# Reshaping a nanobody against an HPt domain-containing protein

Target, from Desulfatirhabdium butyrativorans: MDFKTIAGNLGLDEEDIVEVAQLFIQTAPGELEKLAQAQRNMDAKLAAEAAHSIKGSSSTLGLDETAKLAQIVVKQGREKDLEGLKSSLPRLIQELQHTVASLSQQIKDRTG

Starting nanobody (VHH): EVQLVESGGGLVQAGGSLRLSCVASGINISTIAMAWYRQPPGNERDWVATIGNETLIYADSVKGRFTVSRDNAKNTLYLQMNSLEPEDTATYYCWDYKNIIWGQGTLVTVSS

Predicted starting complex, target first:
């Protein structure tokens, strides 16, 4: 979903969306580190904490798939569902990597 | 094993220039998304620039002064920093989105 569409859906101008996308990029490495650490250690609490932050940021940008996967990890982490986390953590890591690439491309397209 | 090693930091006068290097081993940087971040003393790590397959974007605070490039033959990511200001004082890190790893950092001090 491009920034023009996201801005329209949220009733914001594109400049506001770019600022939020840059903030997402600002924090993404820290969240990826936490998810990777949670995956290695099967740390349900850390998984829920990182995923909750990702859900908030992705919801603000209207990134529905990212927010949906993040919410699954939040729920599984809070319930200490380690078997569920074995499959959902890699999915969220991959989704976050793709989201950063997509946001970066859209920032480049806007600023040229 | 993937490693990122930054170098090129040092003390420089305001208005000066430095070029930082991030030498990668264990991966081929030409096909992955990477970034530069910096951590000013006593502050959080801030995004500087992201380079992907087809994208190159900069934080507003450095745009026009900093340039990211890759030398694929040397497997090295560069950050050319011009018109340095005291506010650019920080430890600079390169980041690998795919392998979820930081370098060790290189300190840049810009004196007035």
């Amino acid at each position: 979903m491009d920034f023009k569409t996201i801005a329209g859906n949220l009733g914001l101008d594109e400049e506001d969306i770019v600022e939020v996308a840059q903030l997402f990029i600002q924090t993404a490495p820290g969240e990826l580190e936490k998810l990777a650490q949670a995956q290695r250690n099967m740390d349900a609490k850390l998984a829920a904490e990182a995923a909750h932050s990702i859900k908030g940021s992705s919801s603000t940008l209207g990134l529905d798939e990212t927010a949906k996967l993040a919410q699954i990890v939040v729920k599984q982490g809070r319930e200490k569902d380690l078997e569920g986390l074995k499959s959902s953590l890699p999915r969220l890591i991959q989704e976050l990597q793709h989201t950063v690439a997509s946001l970066s491309q859209q920032i480049k397209d806007r600023t040229g | 094993e993937v490693q990122l090693v930054e170098s090129g930091g040092g003390l420089v006068q305001a208005g000066g220039s430095l070029r930082l290097s991030c030498v990668a081993s264990g991966i081929n940087i030409s096909t992955i998304a990477m970034a530069w971040y910096r951590q000013p003393p006593g502050n959080e790590r801030d995004w500087v620039a992201t380079i992907g397959n087809e994208t190159l974007i900069y934080a507003d605070s450095v745009k026009g002064r900093f340039t990211v490039s890759r030398d694929n033959a040397k497997n090295t990511l560069y950050l050319q920093m011009n018109s340095l200001e005291p506010e650019d004082t920080a430890t600079y890190y390169c980041w690998d989105y795919k392998n979820i790893i930081w370098g060790q950092g290189t300190l840049v001090t810009v004196s007035s």

The site is a helical surface of the target. The binder's framework residues Y37, R45, D46 and W47 gather around target Q22, I25, Q26 and P29. Its CDR3 and neighboring W102 cover target P29, L32, E33, A36, Q97 and V100, while CDR2 lies against target S104, I107 and K108. Numbering is sequential along each chain, with no antibody scheme applied.

All structures and outcomes here are computed, and none has been confirmed by experiment.

## Round 1: E54D+Y58K+I100F

The E54D+Y58K+I100F variant should bind far less tightly than the starting nanobody, which remains the working design. No reliable pose emerges. Beforehand, binder I100 rests on target L32, E33 and A36, the E54 backbone hydrogen-bonds to target K108, and binder Y58 only grazes target Q22. A phenyl ring may be too bulky at position 100, but any of the changes could be responsible.

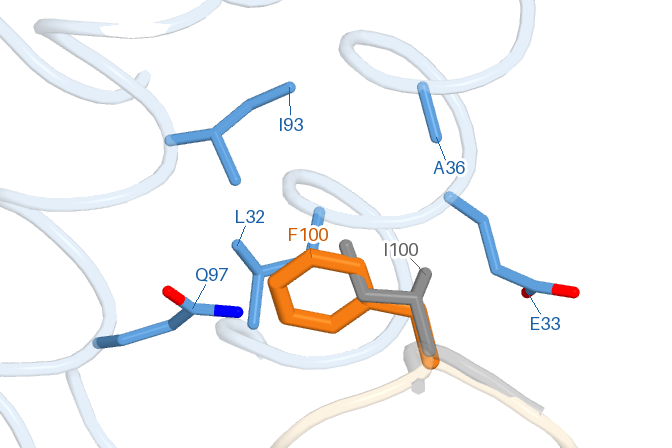
I100F overlaid on the earlier pose near target L32, E33 and A36, with the old side chain gray, the new one orange and target residues blue. In every panel, a dashed line is a polar contact in that particular model; the text counts only contacts that most of the models share.

## Round 2: E54D+Y97Q+K98R

With E54D+Y97Q+K98R installed, the nanobody is predicted to be an inferior binder, and the changes are dropped. All three positions keep their backbone hydrogen bonds. The new glutamine adds a bond to the backbone of target Q97 and still touches target V100, but gives up the tyrosine's packing on target P29 and L32. Binder W47 also loses its bond to target Q26, and T55 its packing on target K108. An extra polar contact seems a poor trade for a ring covering nonpolar surface.

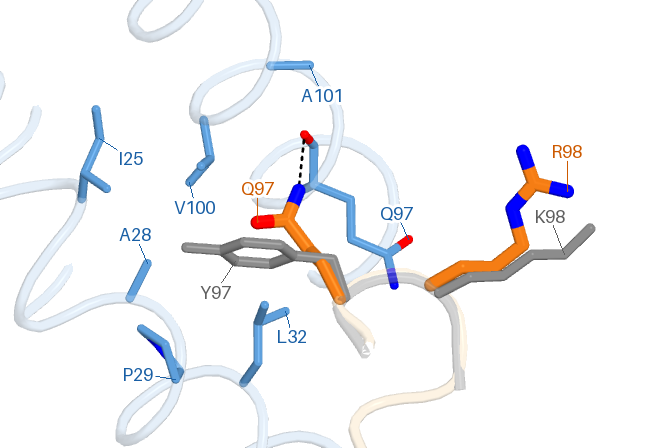
Y97Q and K98R beside target P29, L32, Q97 and V100.

## Round 3: E54D+T55L

The E54D+T55L variant loses predicted affinity and is set aside. Binder D54 keeps the backbone bond to target K108, and L55 lies against target S104 and K108 just as threonine does. The contacts do not explain the loss, though leucine may be poorly suited to such polar neighbors.

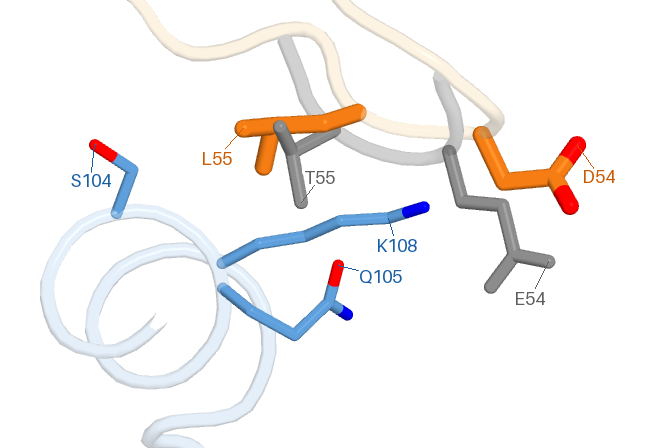
T55L and E54D beside target S104, Q105 and K108.

## Round 4: E54R+Y97R

Once E54R+Y97R is introduced, the modelled interaction weakens sharply, so the working design stands. The variant has no dependable pose. One arginine replaces an acidic binder residue next to target K108, risking repulsion. The other replaces the ring covering target P29, L32 and V100 with a flexible, charged chain. Either could be costly.

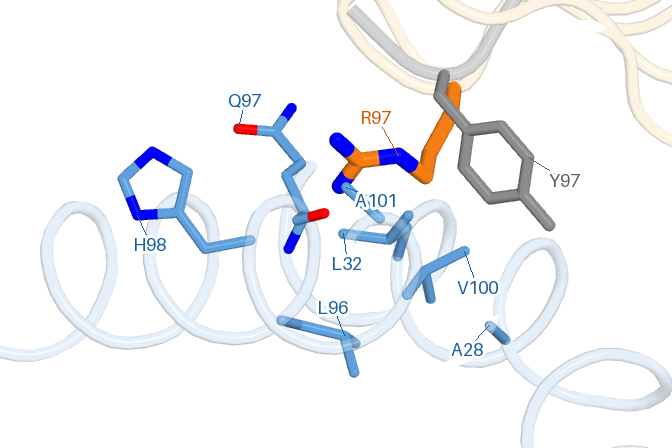
Y97R overlaid on the earlier pose near target L32, Q97 and V100.

## Round 5: A33S+G52I+N53G

The A33S+G52I+N53G variant should bind more tightly, and it becomes the working design. Binder G52 has no lasting contact, whereas I52 reaches target V100 and A101, nonpolar residues well matched to a branched hydrocarbon. Binder positions 33 and 53 make no stable contact before or after. In the framework, Y37 gains a bond to the backbone of target Q26, while R45 and W47 lose theirs to that residue. The new packing is a plausible source of the gain, though it is not tested alone.

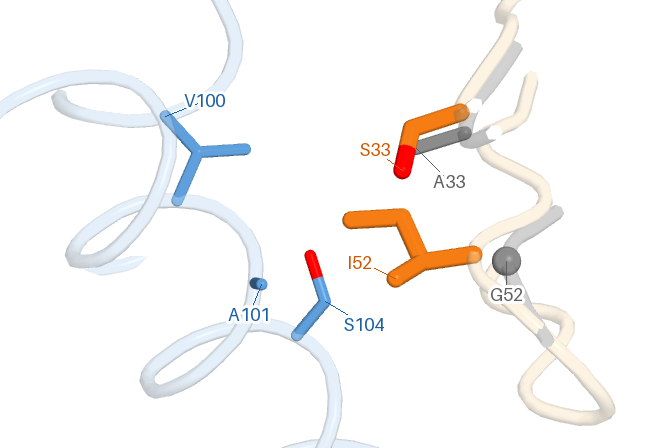
G52I and A33S, with target V100, A101 and S104.

## Round 6: T50R+L56P

With T50R+L56P installed, the nanobody is expected to be a far inferior binder, and neither change is kept. No trustworthy pose is found. Binder T50 sits at the edge of contact with target I25 and S104, and L56 just brushes target K108. Arginine may lack room at position 50, and proline may distort the CDR2 backbone.

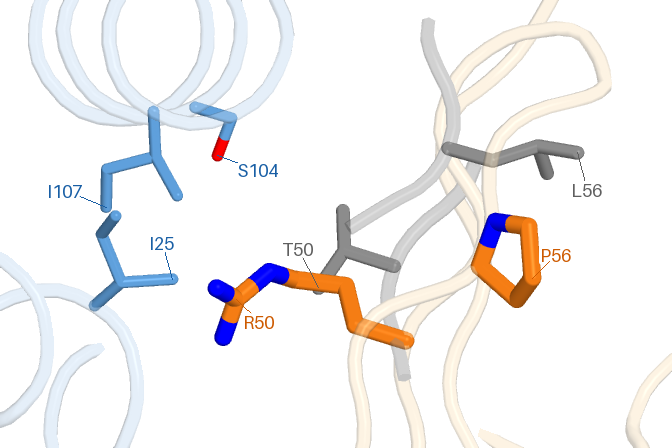
T50R and L56P, with target I25, S104 and I107.

## Round 7: I52L+T55N+Y58R

The I52L+T55N+Y58R variant roughly keeps its predicted affinity and does not displace the working design. Binder L52 holds target A101 but loses V100, and binder Y97 slips off target L32. In the working design, binder T55 hydrogen-bonds to target Q105. N55 bonds to the backbone of target S104 instead and still lies against K108, suggesting that another small polar residue can serve here. Binder R58, like the tyrosine, scarcely reaches target Q22.

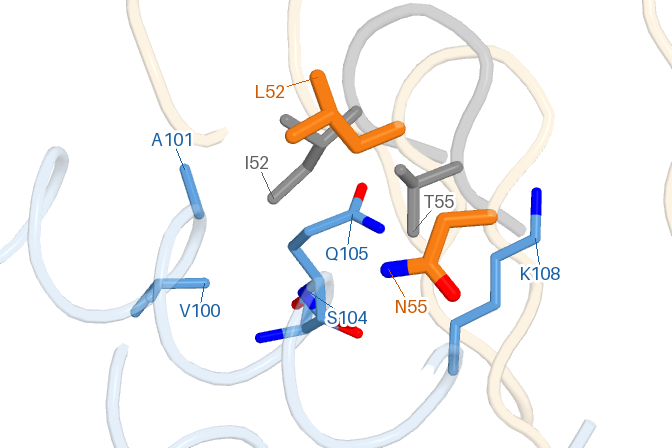
T55N and I52L beside target V100, A101, S104, Q105 and K108.

## Round 8: T50I+L56V+Y97R

Once T50I+L56V+Y97R is introduced, the predicted interaction weakens greatly, and the variant is discarded. It cannot be placed with confidence. Binder positions 50 and 56 have only marginal contacts to lose, whereas Y97 covers target P29, L32 and V100. Y97R is shared with round 4, which makes the missing ring a suspect without clearing the other changes.

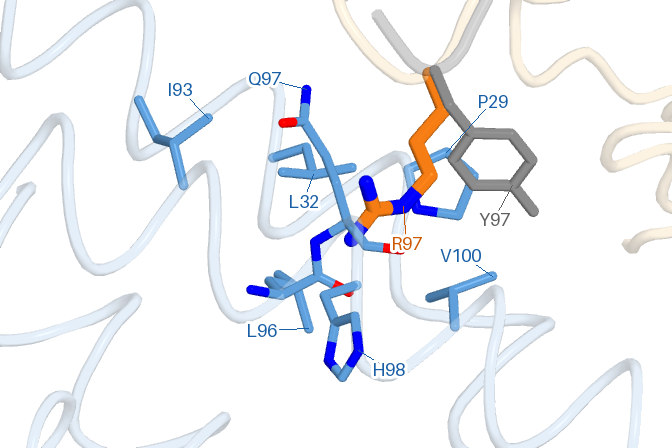
Y97R overlaid on the earlier pose near target P29, L32, Q97 and V100.

## Round 9: S33P+I57Y

The S33P+I57Y variant should bind much less tightly than the working design and is not kept. Binder P33, like serine, makes no lasting contact. Y57 keeps target S104 and K108 and gains packing and a hydrogen bond with Q105, but loses I107. New bonds join binder L56 to target K108 and binder K63 to target T111. Meanwhile, binder Y37 loses its bond to target Q26, W47 its packing on Q22, and T55 its bond to Q105. The larger ring may shift the binder, or proline may strain CDR1; the added bonds evidently do not compensate.

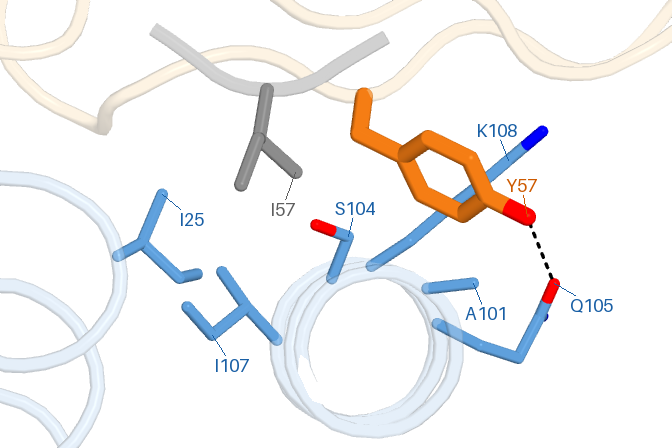
I57Y among target S104, Q105, I107 and K108.

## Round 10: T55Y+W95G

With T55Y+W95G installed, the nanobody is predicted to be a much poorer binder, and the working design stays. No convincing pose results. Glycine removes the broad indole that covers target P29, L32 and E33, probably leaving a gap. Tyrosine also puts a large ring where binder T55 fits against target Q105 and K108. The two effects cannot be separated.

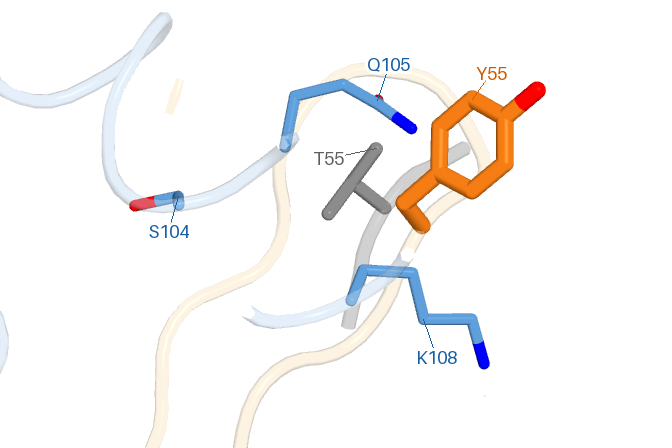
T55Y overlaid on the earlier pose near target S104, Q105 and K108.

## Round 11: L56K+I100L

The L56K+I100L variant gains predicted affinity and becomes the working design. Binder K56 only skims target K108, as leucine does. L100 keeps target L32 but lacks the isoleucine's contacts with E33 and A36. Binder R45 and W47 recover their backbone bonds to target Q26, while Y37 loses its own. The local contacts do not account for the gain, which might reflect slightly different seating of the framework.

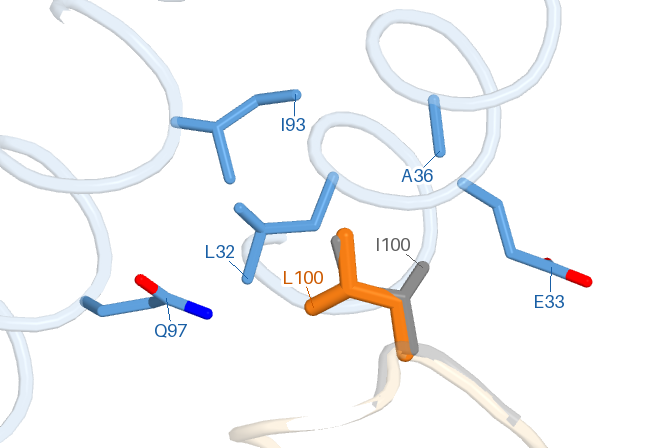
I100L near target L32, E33, A36 and I93.

## Round 12: I52L+T55A

Once I52L+T55A is introduced, the modelled interaction weakens severely, and both changes are dropped. Binder L52 touches target A101, as I52 now does. A55 keeps target K108 but loses both the hydrogen bond and the packing with Q105, and binder I57 comes away from target I107. Because I52L is tolerated alongside the polar N55 in round 7, alanine is the likelier cause, although the backgrounds differ.

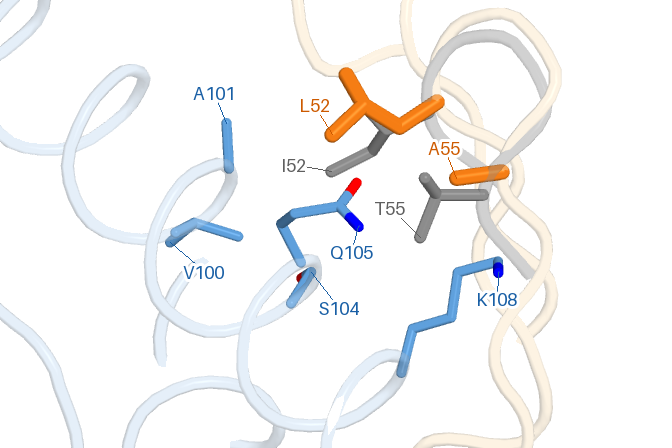
T55A and I52L beside target A101, Q105 and K108.

## Round 13: I29F+S33D

The I29F+S33D variant should bind more tightly and is carried forward as the working design. Neither CDR1 position touches the target consistently, before or after. Elsewhere, binder I52 regains target V100 and binder L100 extends to target A36 and I93, while D46 loses its bond to target Q26. The effect appears indirect, perhaps through CDR1 helping the other loops settle onto nonpolar surface.

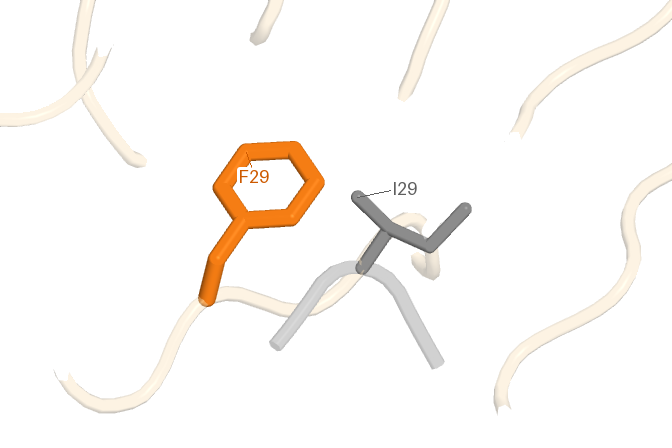
I29F with the old binder overlaid on the new pose and no target residue near enough to draw.

## Round 14: Y97V+K98R

With Y97V+K98R installed, the nanobody is expected to be a far weaker binder, and the variant is set aside. Its pose is unresolved. Binder K98 has only a slight contact with target Q97, while Y97 spans target P29, L32 and V100. Valine is nonpolar but probably too short to cover that area. Every variant lacking this tyrosine fares worse, though each carries other changes too.

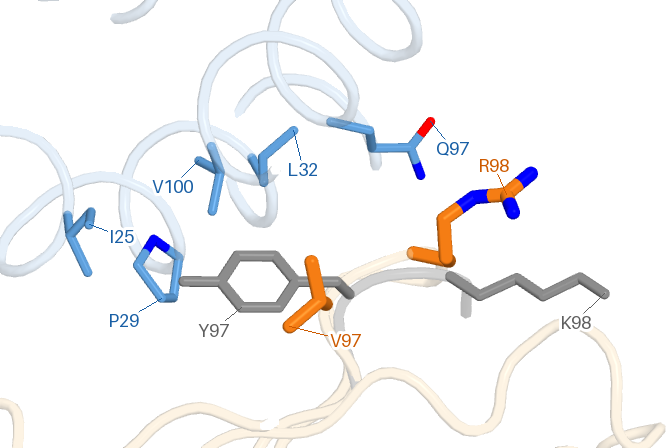
Y97V and K98R overlaid on the earlier pose near target P29, L32, Q97 and V100.

## Round 15: T50L+T55Y

The T50L+T55Y variant loses a great deal of predicted affinity and is not adopted. Binder L50 now presses against target I25, and Y55 trades target Q105 and K108 for I107 and T111. Binder I52 loses target V100, and the bonds to target Q26 from R45 and W47 give way to one from Y37. The bulkier side chains seem to push the binder into a less favorable position.

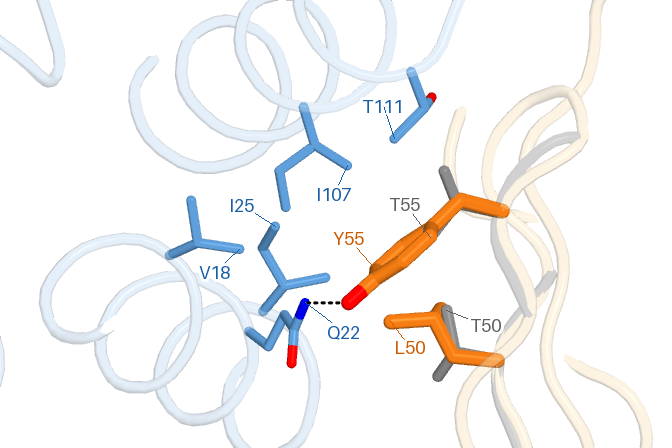
T55Y and T50L near target I25, I107 and T111, with the old binder overlaid on the new pose.

## Round 16: Y58E+L100M

Once Y58E+L100M is introduced, the computed interaction weakens, so the working design is retained. Binder M100 touches the same target residues as leucine: L32, A36 and I93. Binder E58 loses the tyrosine's faint contact with target Q22. These small differences leave the result unexplained, although methionine's flexibility or the added negative charge could contribute.

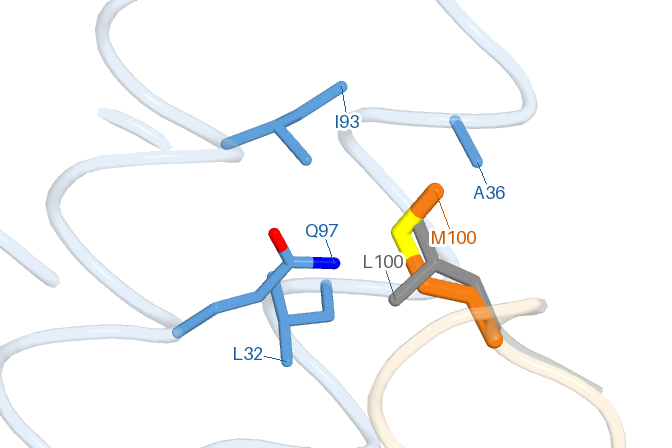
L100M beside target L32, A36 and I93.

## The resulting design

The best design overall comes from round 13: EVQLVESGGGLVQAGGSLRLSCVASGINFSTIDMAWYRQPPGNERDWVATIIGETKIYADSVKGRFTVSRDNAKNTLYLQMNSLEPEDTATYYCWDYKNLIWGQGTLVTVSS

It differs from the start by I29F+A33D+G52I+N53G+L56K+I100L. It is predicted to bind far more tightly than the starting nanobody, with a confidently modelled interface.

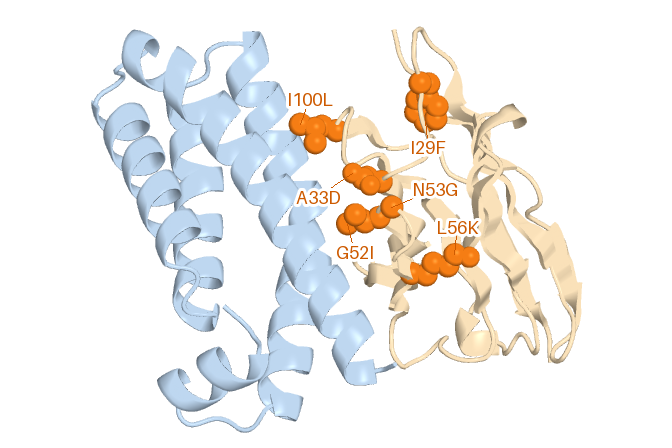
The whole final complex, with the target pale blue, the binder pale orange and side chains that differ from the start as orange spheres.

## What this target wants from a binder

The predictions favor broad nonpolar coverage of target P29, L32 and V100. Binder W95 and Y97 provide it with large aromatic rings, flanked by W102, which also hydrogen-bonds to target E33. Branched aliphatic residues suit the surrounding patches: binder L100 on target L32, A36 and I93, binder I52 on target V100 and A101, and binder I57 on target S104, I107 and K108.

Binder position 55 appears to need a small polar side chain, with threonine bonding to target Q105 and asparagine a possible substitute. The framework holds the other side of the site, where binder Y37 and W47 pack around target I25 and Q26, and the R45 and W47 backbones bond to Q26. CDR1 positions 29 and 33 may help without touching the target.

The predictions disfavor variants that remove the rings at binder 95 or 97, enlarge T50, put alanine, leucine or tyrosine at 55, or introduce proline at 33 or 56. Because the changes come in groups, these cautions are inferences. Extra hydrogen bonds do not rescue the variants that gain them while giving up established nonpolar packing.